The target is a bacterial MaoC-like domain-containing protein: MRVFNSVAEVVGCVGEEIGVSEWLSIDQDRINDFADATGDHQWIHIDPARTESELGMSTIAHGFLTLSLVPMLTSQIQTISSVTRGINYGTNKVRFTNMVPVNSRVRAKTKLIEATPKAGGMQLISEVSIEIEGQERPAMVAETVSIVFE

The starting design is a 94-residue minibinder: GPVDLEDLIEELKELVNEGKEYFDFDDDDDDDDDDDDDDFRLFKRFMKMAEIAAYFIDKIEKIEDPEEKQKRLEGLQALLEAARALLDKLKRRR

Predicted structure:
């Protein structure tokens, strides 16, 4: 985990890859919980027997599950000790670039792209990719937008 | 040792002045180029760092708590060091 002591220090790292999270295994229980939370119960996510018999493959995680893991995973990459509050302001773009089979391990990788004063704080834009262990093509690439206040 | 705001203001002035000399390069016409030129992208990043450093000078000047102010001054110093490193990189690519 990388610890910054101020937002000015973070701004000095624009253009840099900041780090990676720990690996997280995506088990069927997590996929099922996400399906229940969102109402997306398509059989390719939640029905292992049917997915195996009809497609010859395991179930796969929802693309939006991989995006939804970003705040937790990126919290393992960096922290800014001077920040008193932060706002998840959204994303600019998100692309789901690979399927994530059940029991795959994933991690986040971040690169700081931009910093801009906004609303009395600092808007930070990061490129976040969700990597799949053993694969070159990531599960997802996104630009996340946050605003932090000191 | 304690970081002094006036020293950092002076460093920012030096960075801006040296950056002006970079602007005076006899480079080929930039009007026709997209932002794909690596040197132009690095220069834009340097200019943004300098702009944000000026923003932090204003914020830090208003901090009353000496310990908090010192922490923020150390962060501003780190930002200016990064801007210096970037400017030096640009000069070496000439």

The site is largely nonpolar. A target helix supplies Val7, Ala8, Val11 and Gly12, and strands contribute Ala115, Pro117 and Met122, while Val14 and Glu150 lie in loops. The binder meets this surface with its second and third helices.

Every verdict below reflects how a structure prediction model sees the interface, so structures and outcomes alike are computed rather than measured. Each round mutates the working design, the best so far, and is judged against it.

## Round 1: Phe40

Binder Phe40, in the second helix, has no steady contact with the target. What does Phe40 to Lys do?

Prediction: The mutation is computed to be favorable and joins the working design. Lys40 makes no steady contact either, so the contacts don't explain the gain.

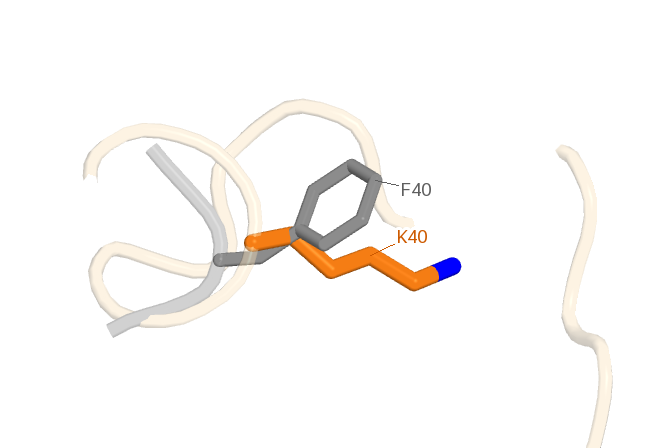
Phe40 to Lys, with the old side chain gray and the new one orange; target residues, blue in close-ups, are too distant to appear. These views use one predicted model apiece and draw its polar contacts as dashes; the text goes by what most predictions agree on, which may be fewer bonds.

## Round 2: Ile52

Ile52, in the binder's second helix, rests against target Val11, Ala115 and Pro117. How does Ile52 to Leu fare?

Prediction: The modelled interaction gets weaker, and Ile52 stays. Leucine keeps those partners and adds target Met122, while binder Phe56 reaches Val11, but binder Lys48 loses target Thr116. The different branching may shift the neighboring packing.

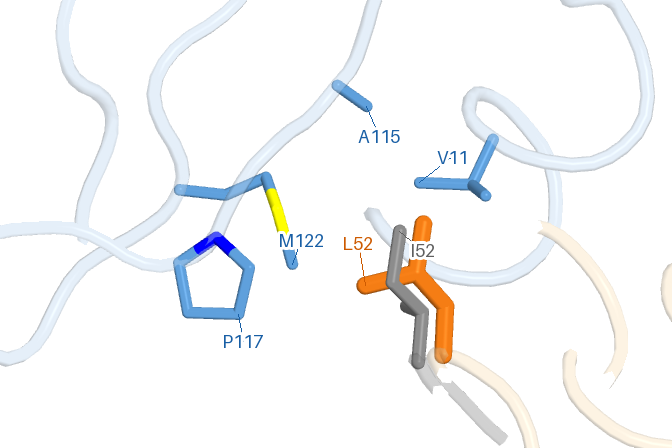
Ile52 to Leu, with target Val11, Ala115, Pro117 and Met122.

## Round 3: Tyr55

On the same helix, binder Tyr55 lies against target Pro117 and Met122. Does removing its hydroxyl, with Tyr55 to Phe, matter?

Prediction: The score is about level, so the working design keeps tyrosine. Phenylalanine touches the same residues, suggesting that the ring does the work.

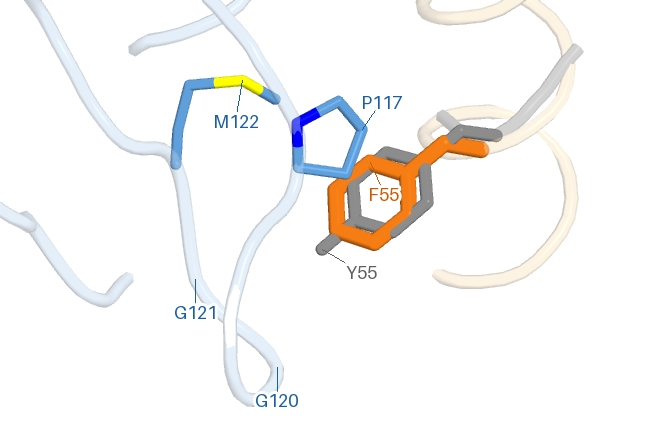
Tyr55 to Phe, with target Pro117, Gly120, Gly121 and Met122.

## Round 4: Tyr55

What about a larger binder ring against target Pro117 and Met122, with Tyr55 to Trp?

Prediction: The modelled interaction gets stronger, and Trp55 is carried forward. It retains both partners and extends to target Gly121. The broader ring probably covers more of the surface that proline and glycine offer.

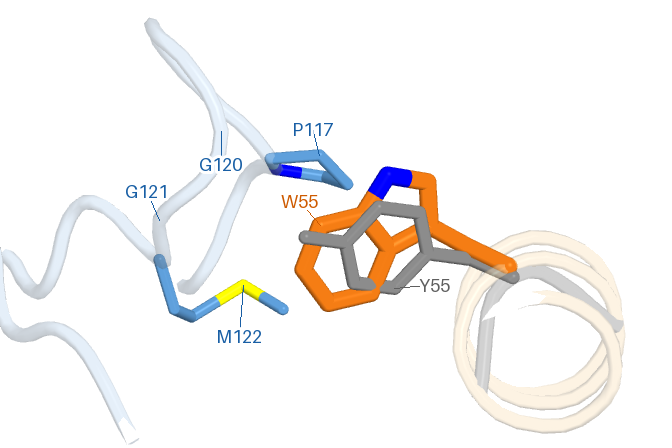
Tyr55 to Trp, beside target Pro117, Gly120, Gly121 and Met122.

## Round 5: Phe25

Phe25 sits in a binder loop, without lasting target contact. What follows from Phe25 to Asn?

Prediction: The variant is inferior by the score and is dropped. Asn25 doesn't engage the target either, leaving no explanation in the contacts.

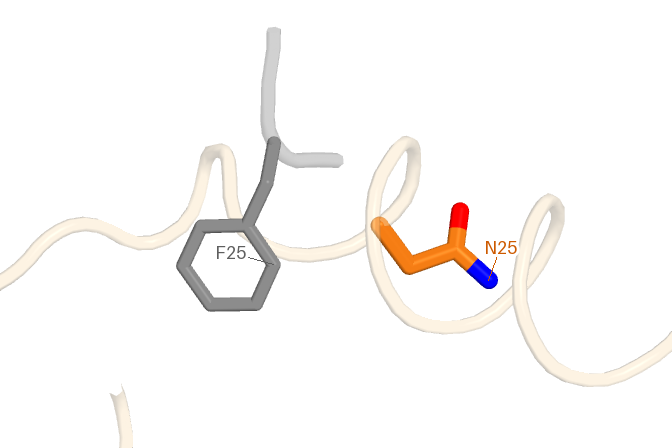
Phe25 to Asn, with the old binder overlaid on the new pose and no target residue near enough to draw.

## Round 6: Lys48

Lys48, in the binder's second helix, leans on target Thr116. How is Lys48 to Phe received?

Prediction: It is computed to be strongly unfavorable, and Lys48 remains. The model can no longer place the binder with confidence. A rigid ring may fit poorly where a flexible, charged chain met the threonine.

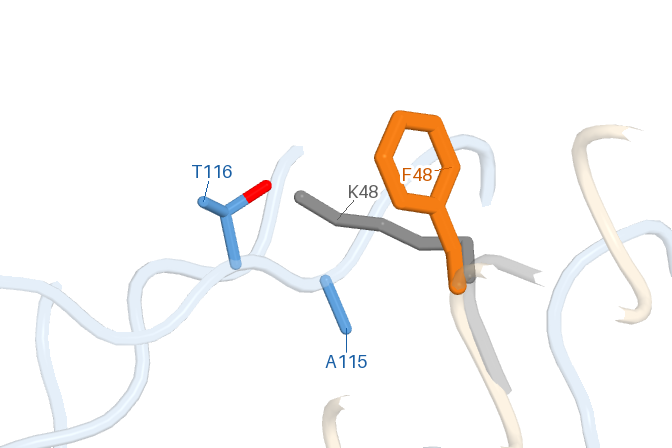
Lys48 to Phe, with target Ala115 and Thr116.

## Round 7: Ile52 and Lys71

Binder Ile52 touches target Val11, Ala115 and Pro117, while Lys71, in the binder's third helix, touches target Asn5. What happens with Ile52 to Thr plus Lys71 to Ala?

Prediction: The modelled interaction weakens, and neither is kept. Thr52 holds Val11 but trades Ala115 and Pro117 for Met122, and Ala71 has no steady partner. Binder Lys48 gains a hydrogen bond to target Thr116, and binder Phe56 meets Val11. Lost packing at either mutated position could be responsible.

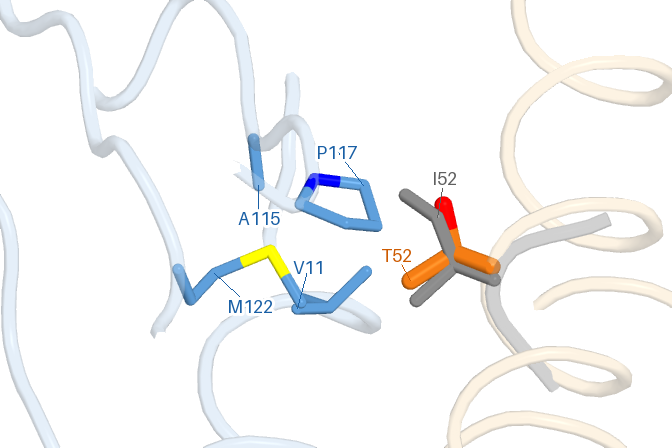
Ile52 to Thr, with target Val11, Ala115, Pro117 and Met122.

## Round 8: Phe56

Phe56, in the binder's second helix, nestles against target Val7, Ala8 and Met122. What does Phe56 to Met bring?

Prediction: The result is far inferior by the score, so Phe56 stays. Methionine keeps Val7 and Ala8 but loses Met122. Binder Ile52 picks up Met122, and binder Lys48 hydrogen-bonds to target Thr116. Neither seems to make up for a ring spanning the target's helix and strand.

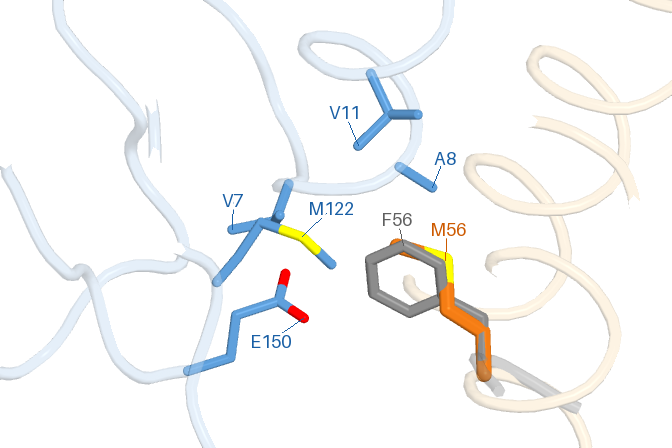
Phe56 to Met, with target Val7, Ala8, Val11, Met122 and Glu150.

## Round 9: Trp55 and Gly75

Binder Trp55 covers target Pro117, Gly121 and Met122, while Gly75, in the binder's third helix, grazes target Ser6, Ala8 and Glu9. How do Trp55 to Arg and Gly75 to Tyr fare together?

Prediction: The pair is computed to be highly unfavorable and is discarded. No reliable arrangement of the complex emerges. Lost aromatic packing at 55, crowding at 75, or both might be the cause.

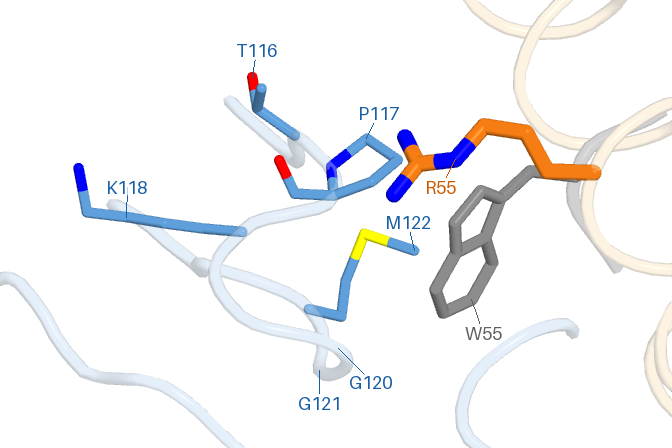
Trp55 to Arg, overlaid on the earlier design's pose, with target residues including Pro117, Gly121 and Met122.

## Round 10: Ile52 and Arg72

Binder Ile52 contacts target Val11, Ala115 and Pro117, and Arg72, in the binder's third helix, forms a salt bridge with target Glu150. What comes of Ile52 to Met with Arg72 to Tyr?

Prediction: The modelled interaction gets much weaker, and the working design stands. The binder's placement becomes uncertain. Tyrosine cannot form a salt bridge, but its effect can't be separated from methionine's.

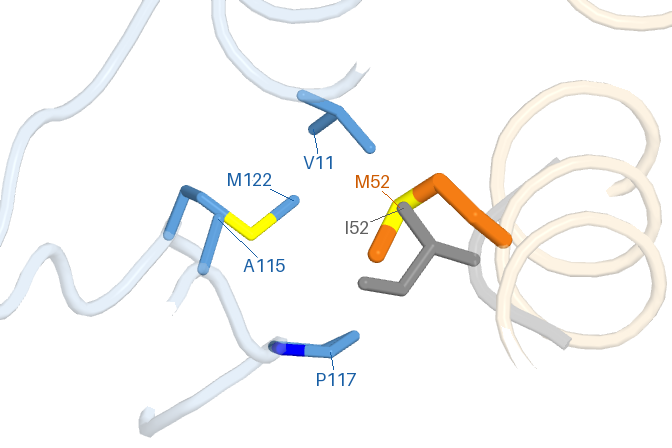
Ile52 to Met, with target Val11, Ala115, Pro117 and Met122.

## Round 11: Lys48

Binder Lys48 lies against target Thr116. What about a flexible but neutral side chain, with Lys48 to Gln?

Prediction: Glutamine is inferior by the score and is not adopted. It has no steady target contact. Together with the phenylalanine result, this suggests that lysine's reach or charge matters.

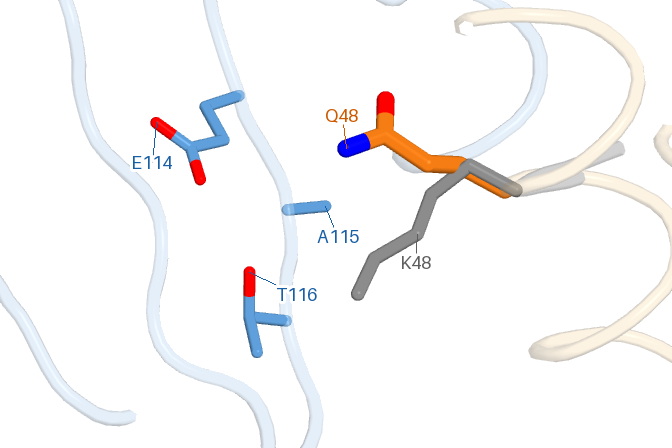
Lys48 to Gln, with target Glu114, Ala115 and Thr116.

## Round 12: Gly75

Binder Gly75 only brushes target Ser6, Ala8 and Glu9. What is the effect of Gly75 to Ser?

Prediction: It is computed to be very unfavorable, so glycine stays. Ser75 hydrogen-bonds to Ser6, but binder Ala82, farther along the third helix, loses target Gly12. Even a small side chain may push this helix out of position.

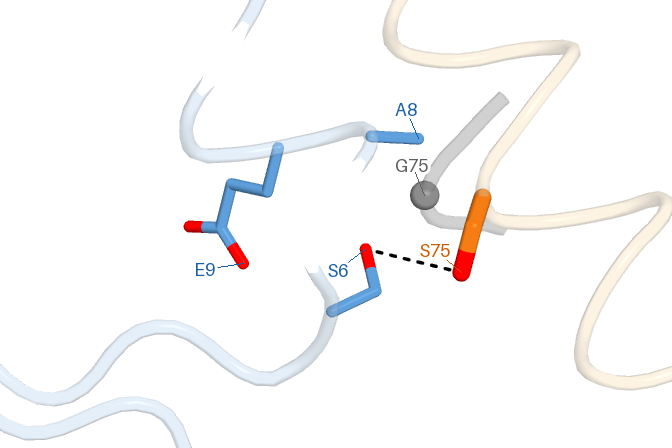
Gly75 to Ser, with target Ser6, Ala8 and Glu9.

## Round 13: Arg72 and Leu79

In the binder's third helix, Arg72 pairs with target Glu150 and Leu79 sits against target Ala8 and Val11. Where do Arg72 to Lys and Leu79 to Ala lead?

Prediction: The variant is far inferior by the score and is set aside. The model settles on no trustworthy placement. Lysine keeps the charge with different geometry, and alanine removes nonpolar bulk, so either could contribute.

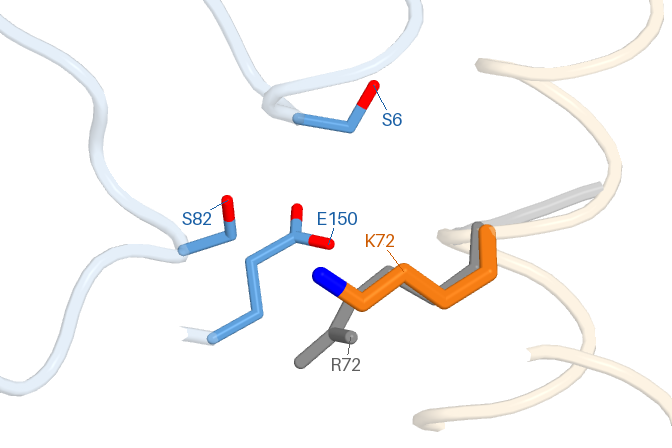
Arg72 to Lys, overlaid on the earlier design's pose, with target Ser6, Ser82 and Glu150.

## Round 14: Ile52

Binder Ile52 still meets target Val11, Ala115 and Pro117. How does Ile52 to Leu behave now that Trp55 is nearby?

Prediction: The modelled interaction gets much weaker, and isoleucine is retained. As before, leucine adds target Met122, binder Phe56 gains Val11, and binder Lys48 loses Thr116. Shape again seems to matter, though these contacts don't explain the larger penalty.

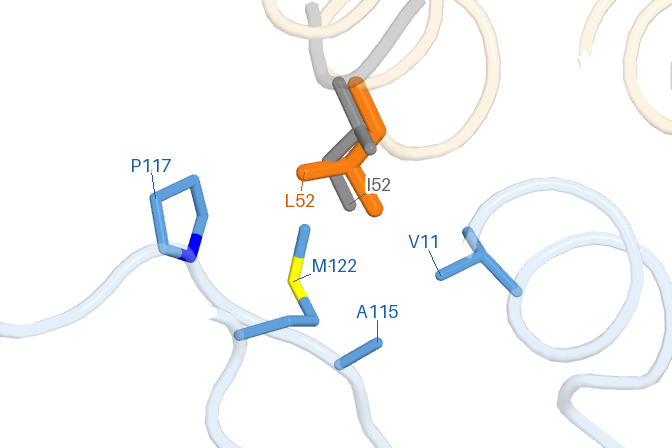
Ile52 to Leu, among target Val11, Ala115, Pro117 and Met122.

## Round 15: Leu79

Binder Leu79 touches target Ala8 and Val11. What does Leu79 to Phe do there?

Prediction: The mutation is computed to be strongly unfavorable and is dropped. Phe79 keeps Val11 but moves from Ala8 to Gly12. Binder Met49 and Ala82 both lose Gly12, and binder Ile52 loses target Ala115, although binder Lys48 gains a hydrogen bond to Thr116. The ring probably wedges the surfaces apart.

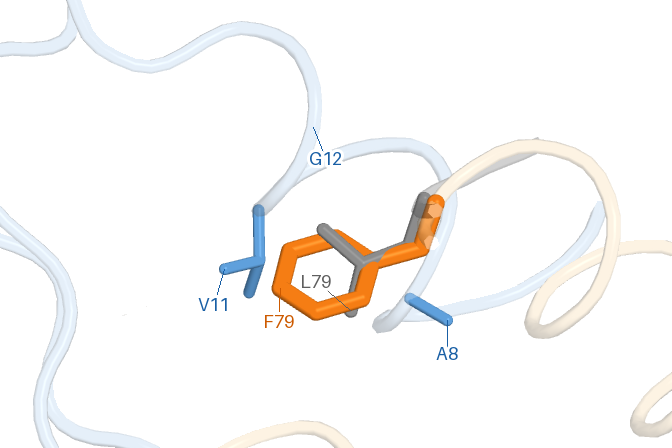
Leu79 to Phe, with target Ala8, Val11 and Gly12.

## Round 16: Phe56

Binder Phe56 spans target Val7, Ala8 and Met122. What happens with Phe56 to Pro?

Prediction: Proline is far inferior by the score, and Phe56 remains. The binder has no dependable position on the target. Proline removes both the aromatic ring and a backbone hydrogen-bond donor, so it likely disturbs the helix as well as the packing.

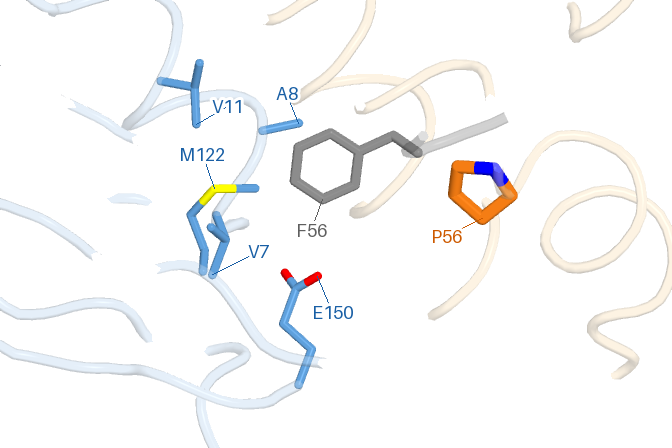
Phe56 to Pro, overlaid on the earlier design's pose, with target residues including Val7, Ala8 and Met122.

## Round 17: Ile52 and Phe56

Binder Ile52 meets target Val11, Ala115 and Pro117, and binder Phe56 meets Val7, Ala8 and Met122. How do Ile52 to Ala and Phe56 to Leu combine?

Prediction: The modelled interaction gets weaker, so neither is adopted. Ala52 reaches only Val11, Leu56 gives up Val7, and binder Lys48 loses target Thr116. The smaller side chains probably underfill the site, though their separate shares are unknown.

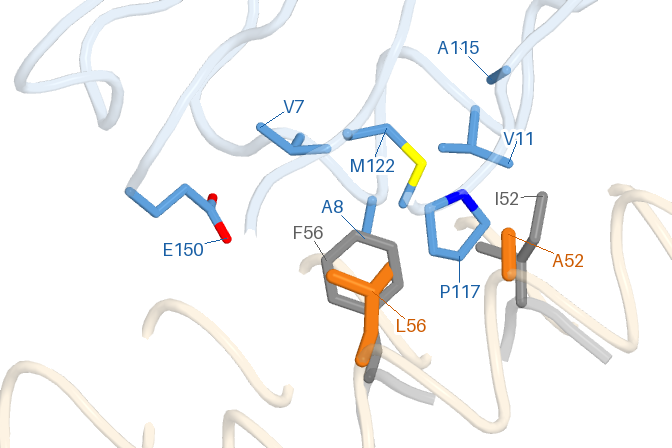
Ile52 to Ala and Phe56 to Leu, with target residues including Val7, Val11, Ala115 and Met122.

## Round 18: Arg45 and Met49

In the binder's second helix, Arg45 touches target Val14 and Met49 touches target Gly12. What do Arg45 to Ile and Met49 to Lys do together?

Prediction: The pair is superior by the score, and both are kept. Ile45 maintains the Val14 contact. Lys49 lies along Gly12 and Val14 and hydrogen-bonds to their backbones, while binder Ile52 adds target Met122. Isoleucine plausibly suits the nonpolar valine, and lysine the exposed carbonyls, but neither mutation can be credited alone.

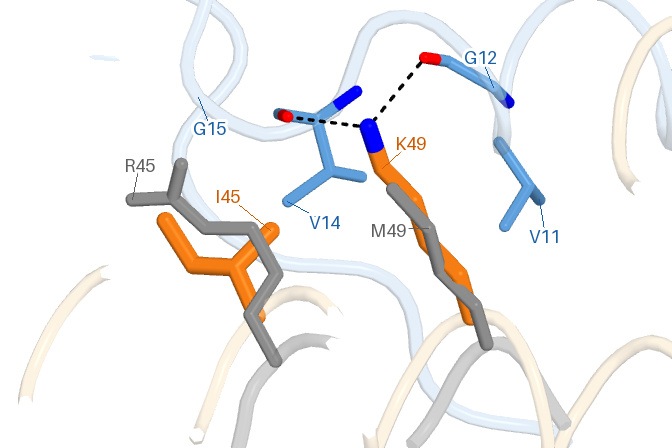
Arg45 to Ile and Met49 to Lys, with target Val11, Gly12, Val14 and Gly15.

## What this target wants

The best design overall is: GPVDLEDLIEELKELVNEGKEYFDFDDDDDDDDDDDDDDKRLFKIFMKKAEIAAWFIDKIEKIEDPEEKQKRLEGLQALLEAARALLDKLKRRR

It carries Phe40 to Lys, Arg45 to Ile, Met49 to Lys and Tyr55 to Trp, and its modelled interaction is much stronger than the starting design's, with a confidently predicted interface.

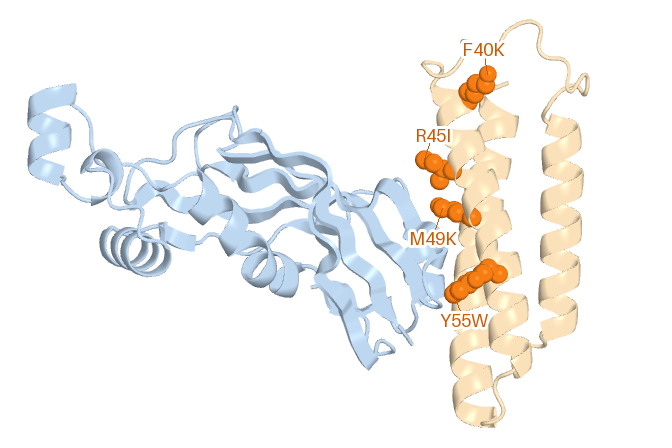
The final complex, with the target pale blue, the binder pale orange and side chains that differ from the start as orange spheres.

The predictions favor a closely fitted nonpolar core on the binder's second helix. That means isoleucine at 52 against target Val11, Ala115 and Pro117, tryptophan at 55 over Pro117 and Met122, and phenylalanine at 56 linking Val7 and Ala8 to Met122. Around this core, they favor binder Lys48 beside target Thr116, and Ile45 together with Lys49 at target Gly12 and Val14.

On the third helix, the preferred design leaves room with Gly75 and sets the medium-sized Leu79 against target Ala8 and Val11. It also retains binder Ala82 against target Gly12 and binder Arg72 paired with target Glu150, though neither is tested alone. The preferences for binder Lys40 and Phe25 remain unexplained.

The predictions argue against adding bulk at binder positions 75 or 79, reshaping 52, replacing lysine at 48 or removing the aromatic ring at 56. A new contact or hydrogen bond is not enough by itself, since several variants gain one, lose packing elsewhere and are computed to be unfavorable.